Reshaping a nanobody against a DUF1844 protein

The target is a DUF1844 domain-containing protein from unclassified Spirochaetota, possibly one domain of it: MNRIGFNFVSYIMLLYQSGLIALGRIPNPLSTEVDLDIEETKSILDLLEMLKEKTAGNLDDEEIRTLDMVSETLRNGYIEELSKAATENKDRSSNEIDEGDEFEVH

The starting binder is a nanobody, numbered sequentially along its chain: QVQLQESGGGLVQPGGSLRLSCIASGRTFGIFAMGWFRQVPGKERTFVSGIGLVLGAKYYVNSVKGRFTISRDRAKNTVYLQMNSLKPEDTAVYYCAAYNPNEMEYYWGQGTQVTVSS

The two are predicted to dock like this:
């Protein structure tokens, strides 16, 4: 689409892809694993919020829509995963993600 | 087009250390995911460690976690793999890899041999 160079919209779409990977919605492109990384997801959300604040008044309509869509989608996924973990995990030792499974390729 | 060149492989004793380097050349390296894979003869190439898109989150296969450290120097367009506490099981050809998220394309180096001799 508009992938001829690196611009604000394409950068936000990279953050979106990174966020979807961190939420375990799509595979990591190198490890091919699908794993939830709540801390990385939060970091991406914090970066998106910082960008929204720093770019206020300086974005065109497409840039605003892209930033808002990506931020809302990732935030909703983050809240969903936090809610799911809180509901399902009465004892963290029995339901924690095995570190070995996060980084295996196959 | 991206070209990757590994260096730093060699022969070490168990418990030793090596540092692998991978220099990338070509356009748009700053946005690529970068990482290391390894291959033992007769087996498929397997993921070892990677640096994710944008924020550079670091990922490790479980068998190397705590022993290997991946890092990136964007100014030199280089990715490193510091390998400590090496075991005979770490013996393999190590490949540098890059993923271009815009083109959904993978690039590979030629590989560097790491041998951990008992």
């Amino acid at each position: 689409m508009n992938r001829i160079g690196f611009n604000f919209v394409s950068y936000i779409m990279l953050l979106y892809q990174s966020g979807l990977i961190a939420l375990g919605r799509i595979p990591n492109p190198l490890s091919t694993e699908v794993d939830l990384d709540i801390e990385e997801t939060k970091s991406i959300l914090d970066l998106l919020e910082m960008l929204k604040e720093k770019t206020a008044g300086n974005l065109d309509d497409e840039e605003i829509r892209t930033l808002d869509m990506v931020s809302e989608t990732l935030r909703n996924g983050y809240i969903e995963e936090l809610s799911k973990a809180a509901t399902e995990n009465k004892d963290r030792s029995s339901n924690e993600i095995d570190e070995g499974d996060e980084f295996e390729v196959h | 087009q991206v070209q990757l060149q590994e260096s730093g492989g060699g022969l070490v004793q168990p418990g030793g250390s090596l540092r692998l380097s991978c220099i990338a050349s070509g356009r748009t390296f700053g946005i690529f995911a970068m990482g290391w894979f390894r291959q033992v003869p007769g087996k498929e190439r397997t993921f070892v460690s990677g640096i994710g898109l944008v924020l550079g989150a670091k990922y490790y296969v479980n068998s190397v976690k705590g022993r290997f450290t991946i890092s990136r120097d964007r100014a030199k367009n280089t990715v490193y793999l510091q390998m400590n506490s090496l075991k005979p099981e770490d013996t393999a050809v190590y490949y540098c890899a890059a993923y271009n998220p815009n083109e959904m394309e993978y690039y590979w180096g030629q590989g560097t041999q790491v041998t951990v001799s008992s």

All the structures and outcomes here come from computation, and none from experiment.

We begin with N102M in CDR3, and this candidate scores above the starting design. The asparagine only grazes target L14, whereas methionine rests against target I4. A flexible, nonpolar side chain plausibly suits that greasy neighbor, even though binder V54 loses target Y11 and binder L55 loses target L47. This candidate becomes our reference, the design that we build on and compare with.

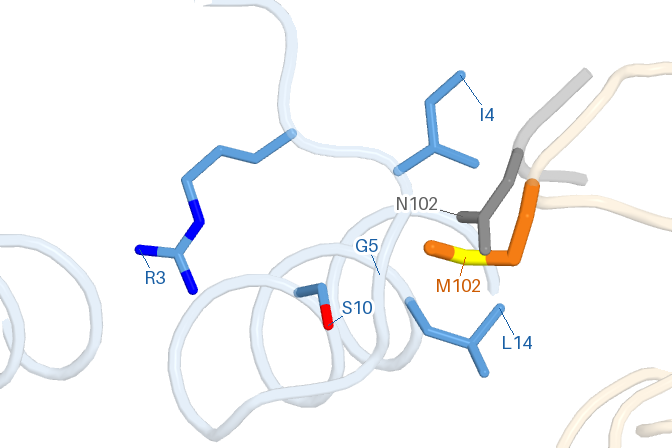
N102M near target I4, S10 and L14, with the old side chain in gray, the new one in orange and target residues in blue. Only one of the repeated predictions is pictured each time, with dashes for its possible hydrogen bonds; the text follows the consensus of the predictions, so the two can differ.

Next comes F32L/G52K/P101F, and its predicted affinity is much higher. In CDR1, F32 has no steady partner, but leucine meets target L14 and S18. In CDR2, lysine gives position 52 a salt bridge to target E40. In CDR3, proline reaches only target L14, while phenylalanine covers M13, L14 and Q17. The pose shifts, and some older contacts go, including that of binder L53 with target Q17. Wider coverage of the helix and a new charge pair could both help, but we cannot divide the credit. We carry all three substitutions forward.

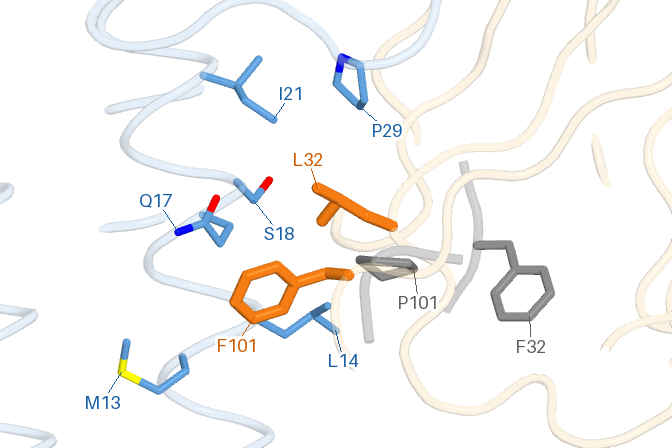
P101F and F32L beside target M13, L14, Q17 and S18.

With G30S/M34T/A57V, the candidate scores level with the reference. In CDR2, valine leans on target E40, which alanine hardly reaches. In CDR1, serine gives up the glycine's faint contact with target L14, and position 34 stays at the fringe of target L30. Binder L32 picks up target Q17 and I21, while binder L55 loses target I44. The gains and losses may simply cancel, and the reference stays.

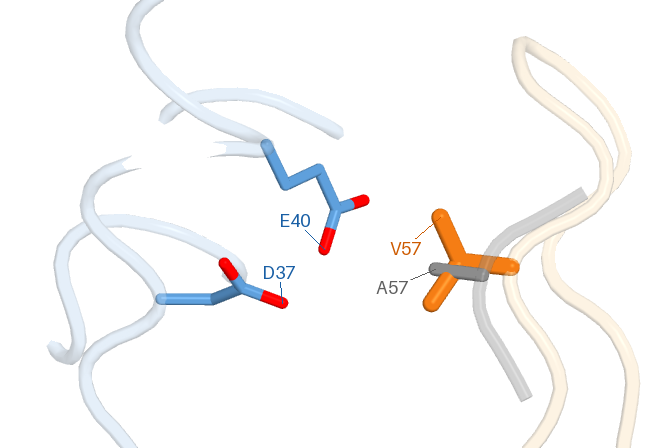
A57V near target D37 and E40.

Now take G50D/Y99L/Y106F, which is strongly disfavored by the calculation. No reliable complex emerges, so we can reason only from the old contacts. G50 in CDR2 lies near target L30, both CDR3 tyrosines lie against target P29, and Y106 also hydrogen bonds to that proline's backbone. Putting a charge beside a leucine may be costly, as may disturbing the tyrosines around this loop. We keep none of it.

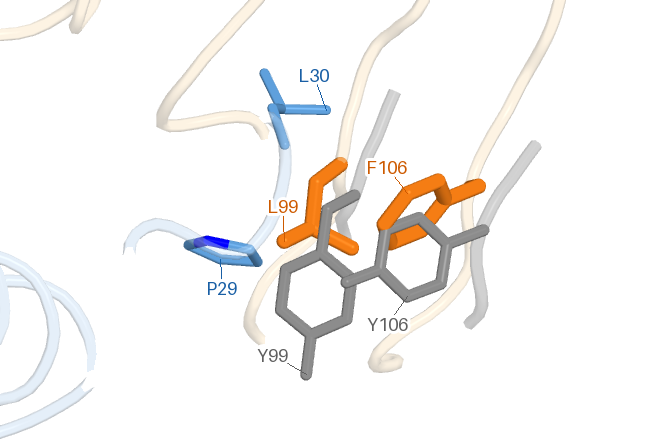
Y106F and Y99L beside target P29 and L30.

The candidate G30S/A57V/Y106L comes out ahead in the prediction. Serine again has no steady contact, and valine again meets target E40. Leucine at 106 gives up the hydrogen bond and only skims target P29 and L30. Meanwhile binder Y99 gains a hydrogen bond to target Q17, and binder L32 settles against target Q17 and I21. We have seen the first two substitutions make no net difference alongside M34T, so the gain may come from Y106L or from keeping M34. Perhaps a smaller residue at 106 lets the neighboring loops seat better. This is our new reference.

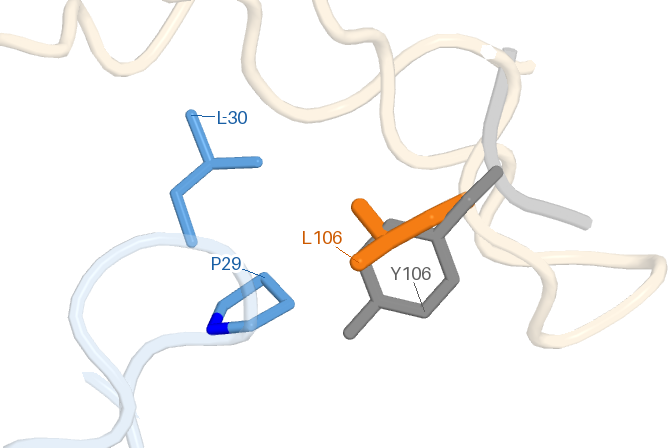
Y106L beside target P29 and L30.

For F29S/S30N/Y59S, predicted affinity is essentially unchanged. Position 29 in CDR1 still contacts target F6 as a serine, and N30 brushes the same residue. In CDR2, Y59 hydrogen bonds to target N28 and lies against N28 and S31, and serine keeps just a trace of that. The contacts do not explain why this loss costs so little. The reference stands.

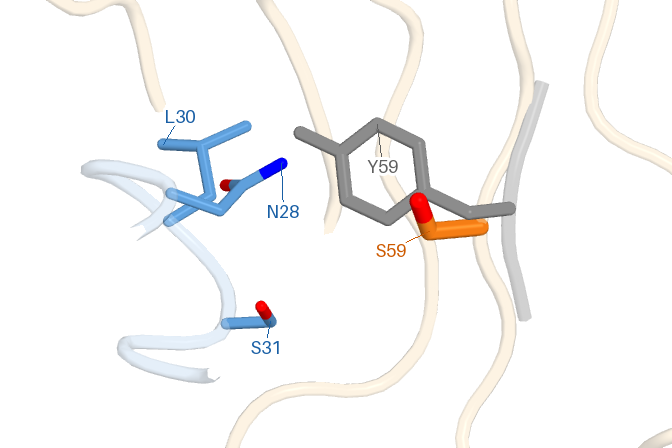
Y59S near target N28, L30 and S31.

We turn to G35W/Y99N/F101Y, which scores far below the reference. The model cannot place this binder with confidence. G35, at the end of CDR1, sits close to target L30, where there may be no room for tryptophan. Asparagine at 99 is probably too short to span target P29 and Q17 as tyrosine does. At 101, a hydroxyl is added to the ring that covers target S10, M13 and L14. We cannot isolate the cause from this candidate, and we discard it.

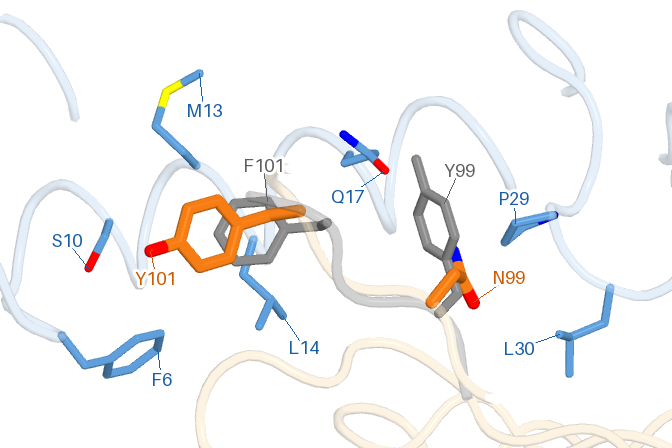
F101Y and Y99N laid onto the earlier design's pose, near target M13, L14, Q17 and P29.

F29V/Y99M/F101E is far inferior by the score, and it too lacks a dependable pose. It removes the aromatic rings that face target F6, P29 and the helix around L14. Methionine cannot supply the tyrosine's hydroxyl for target Q17, and glutamate brings a charge to a largely nonpolar patch. Either is a reasonable suspect, and the reference is retained.

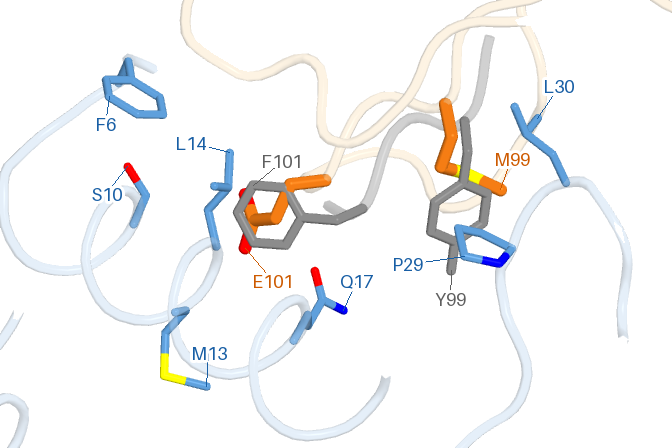
F101E and Y99M near target M13, L14, Q17 and P29.

With Y59H/Y99Q/L106V, predicted affinity is much lower, but we do have contacts to inspect. Histidine only grazes target N28 and D35, losing the tyrosine's hydrogen bond. Glutamine keeps the contact with target P29 but drops the bond to Q17, and valine moves against target L30. Binder L32 also loses target I21. Since serine was tolerated at 59 in another combination, suspicion leans toward position 99, without proof. We set this candidate aside.

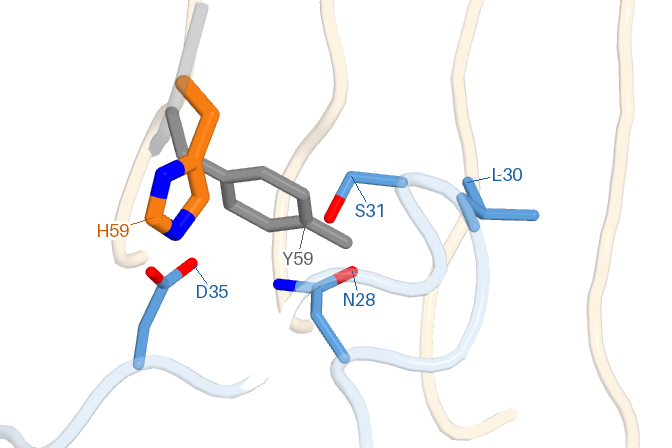
Y59H near target N28, S31 and D35.

Next, F29Y/A33L/L55R comes out far behind in the prediction. Tyrosine keeps the contact with target F6, and leucine at 33 in CDR1 reaches target P29 as well as L30. In CDR2, L55 lies against target S43, and arginine adds salt bridges to D37, E39 and E40. That sounds attractive, but the pose shifts. Binder K52 trades target E40 for D37, and binder L32 leaves target Q17 and I21. Exposed salt bridges may not repay that displacement, which the extra bulk at 33 could also cause. We stay with the reference.

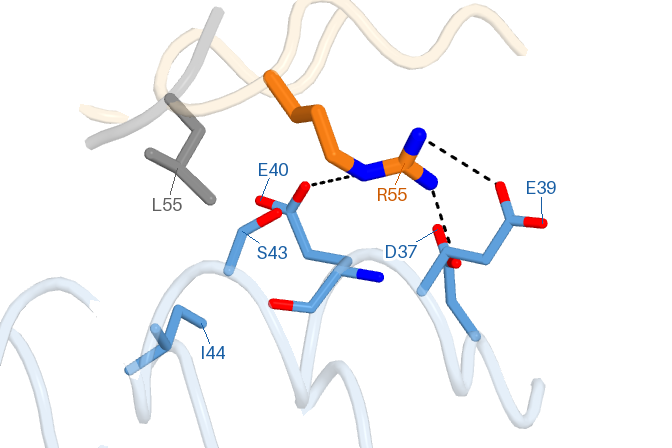
L55R beside target D37, E39, E40 and S43.

The calculation heavily disfavors G50N/V57A/F101K, and gives no trustworthy binding arrangement. Asparagine adds polar bulk near target L30, alanine shortens the side chain that meets target E40, and lysine replaces the ring over target M13 and L14. Earlier references had alanine at 57, so crowding at 50 or a charge at 101 seems the likelier cause. Nothing is carried forward.

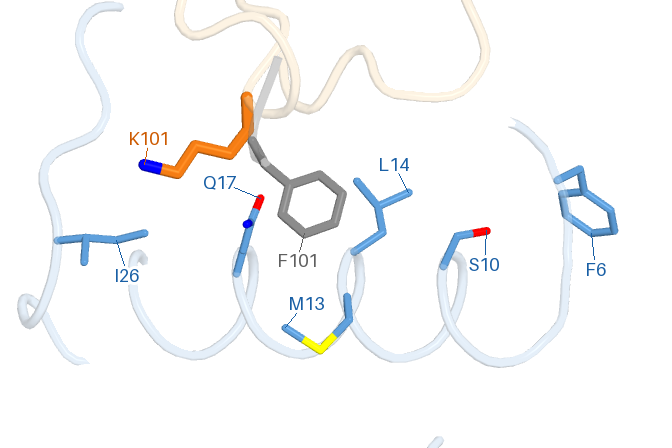
F101K near target S10, M13 and L14.

Now a single substitution in CDR1, R27Q, scores about the same as the reference. Neither arginine nor glutamine holds a steady contact with the target, so this charge appears to matter little. We leave R27 in place.

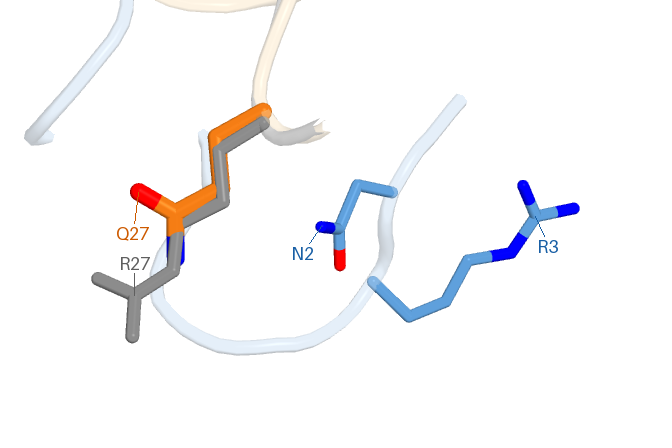
R27Q with target N2 and R3.

G35E, also on its own, scores far below the reference. The glycine just reaches target L30, and with glutamate the model finds no convincing complex. Here the cause is a single substitution. Together with the tryptophan candidate, it suggests a tight space that takes a large side chain poorly, charged or not. The glycine stays.

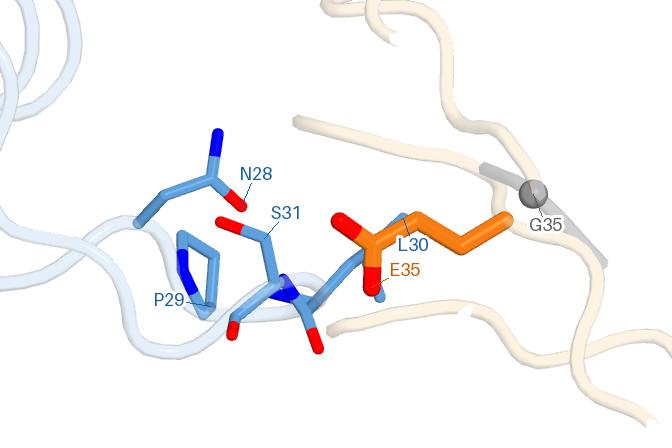
G35E laid onto the earlier design's pose, near target P29 and L30.

For S30E/L32N/F101Y, predicted affinity is lower. Glutamate makes only a glancing contact with target I4. Asparagine at 32 hydrogen bonds to target Q17 and meets L14, but lacks the leucine's contact with I21. Tyrosine at 101 bonds to the backbone of target S10 and keeps L14, while binder Y99 loses its bond to target Q17. The new polar contacts may not make up for lost nonpolar coverage, and we keep the reference.

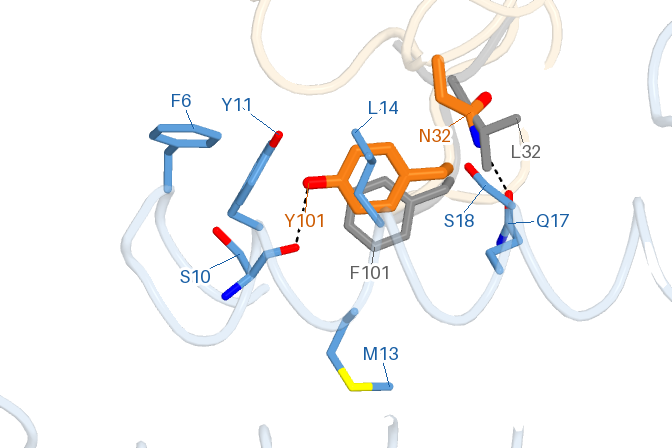
F101Y and L32N near target S10, L14 and Q17.

F29S/K52R/M102L comes out even in the prediction. Serine again maintains contact with target F6. Arginine preserves the salt bridge to target E40 and also reaches I21, suggesting that either positive side chain can serve. M102, which lies against target S10 in the reference, gives way to a leucine that merely brushes target G5. Binder Y99 loses its bond to target Q17. With no net gain, the reference holds.

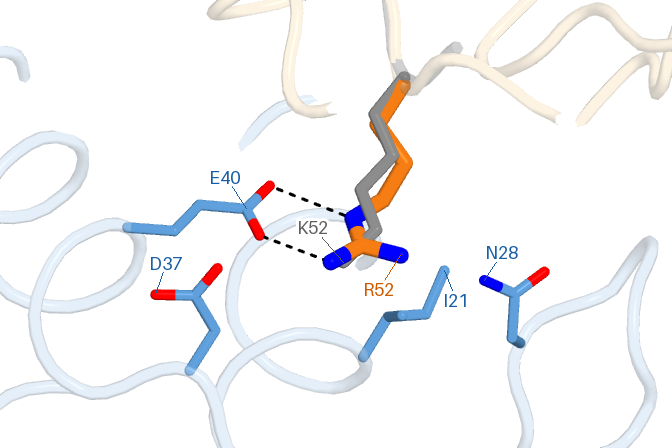
K52R near target I21 and E40.

Then we have S30G/L53G/N100D, which is much inferior by the score. None of the original residues has a steady target contact, and among the new ones only G53 faintly reaches target S18. The changes appear elsewhere: binder L32 loses target Q17 and I21, although binder F101 gains a backbone hydrogen bond to target Q17. Direct contacts explain little here. Glycines might loosen CDR1 and CDR2, or aspartate might disturb CDR3. We drop this candidate.

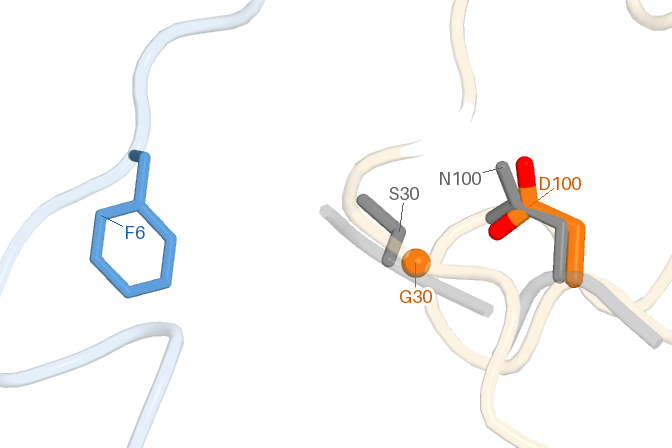
S30G and N100D with target F6.

F101Y by itself scores on a par with the reference. The ring still covers target M13 and L14, now reaches Q17, and hydrogen bonds to the backbone of S10, while binder Y99 loses its bond to target Q17. This looks like an even trade, so we keep phenylalanine. It also suggests that the earlier setbacks involving F101Y owe more to the accompanying substitutions.

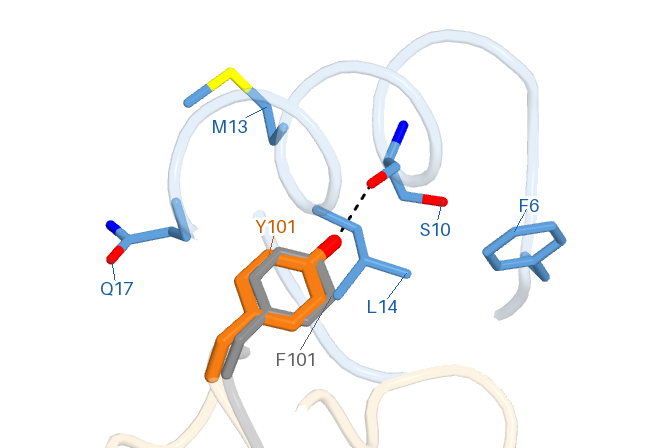
F101Y beside target S10, M13, L14 and Q17.

The best design overall is therefore G30S/F32L/G52K/A57V/P101F/N102M/Y106L. It scores far above the start, and its interface is predicted with confidence.

Here is its sequence: QVQLQESGGGLVQPGGSLRLSCIASGRTFSILAMGWFRQVPGKERTFVSGIKLVLGVKYYVNSVKGRFTISRDRAKNTVYLQMNSLKPEDTAVYYCAAYNFMEMELYWGQGTQVTVSS

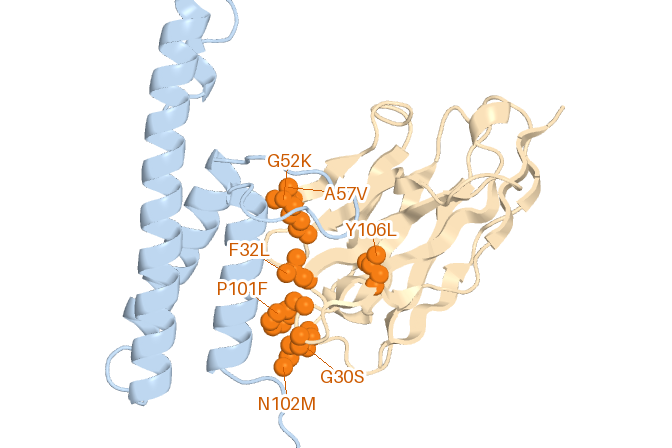
The whole final complex, with the target in pale blue, the binder in pale orange and side chains that differ from the start as orange spheres.

So what does this target want? Along its helix from S10 to I21, the predictions favor nonpolar coverage: phenylalanine or tyrosine at binder position 101, leucine at 32, and support from V54 and M102. At target E40, they favor lysine or arginine at binder position 52, with V57 alongside.

Around the target's P29 and L30, the favored binder keeps A33, framework F37 and F47, and glycines at 35 and 50, with leucine at 106. Binder Y99 appears worth preserving, more likely for its ring than for its dispensable bond to target Q17. Every candidate replacing it falls far behind, though it is never changed alone.

The predictions argue most directly against glutamate at binder position 35. From combined substitutions, they also caution against bulk at 33, 35 or 50, a charge at 101, a polar residue at 32 and stripping back L53. Binder positions 27, 29 and 59 appear more forgiving. Extra salt bridges and hydrogen bonds bring no predicted advantage here when they come with the loss of the contacts made by binder L32.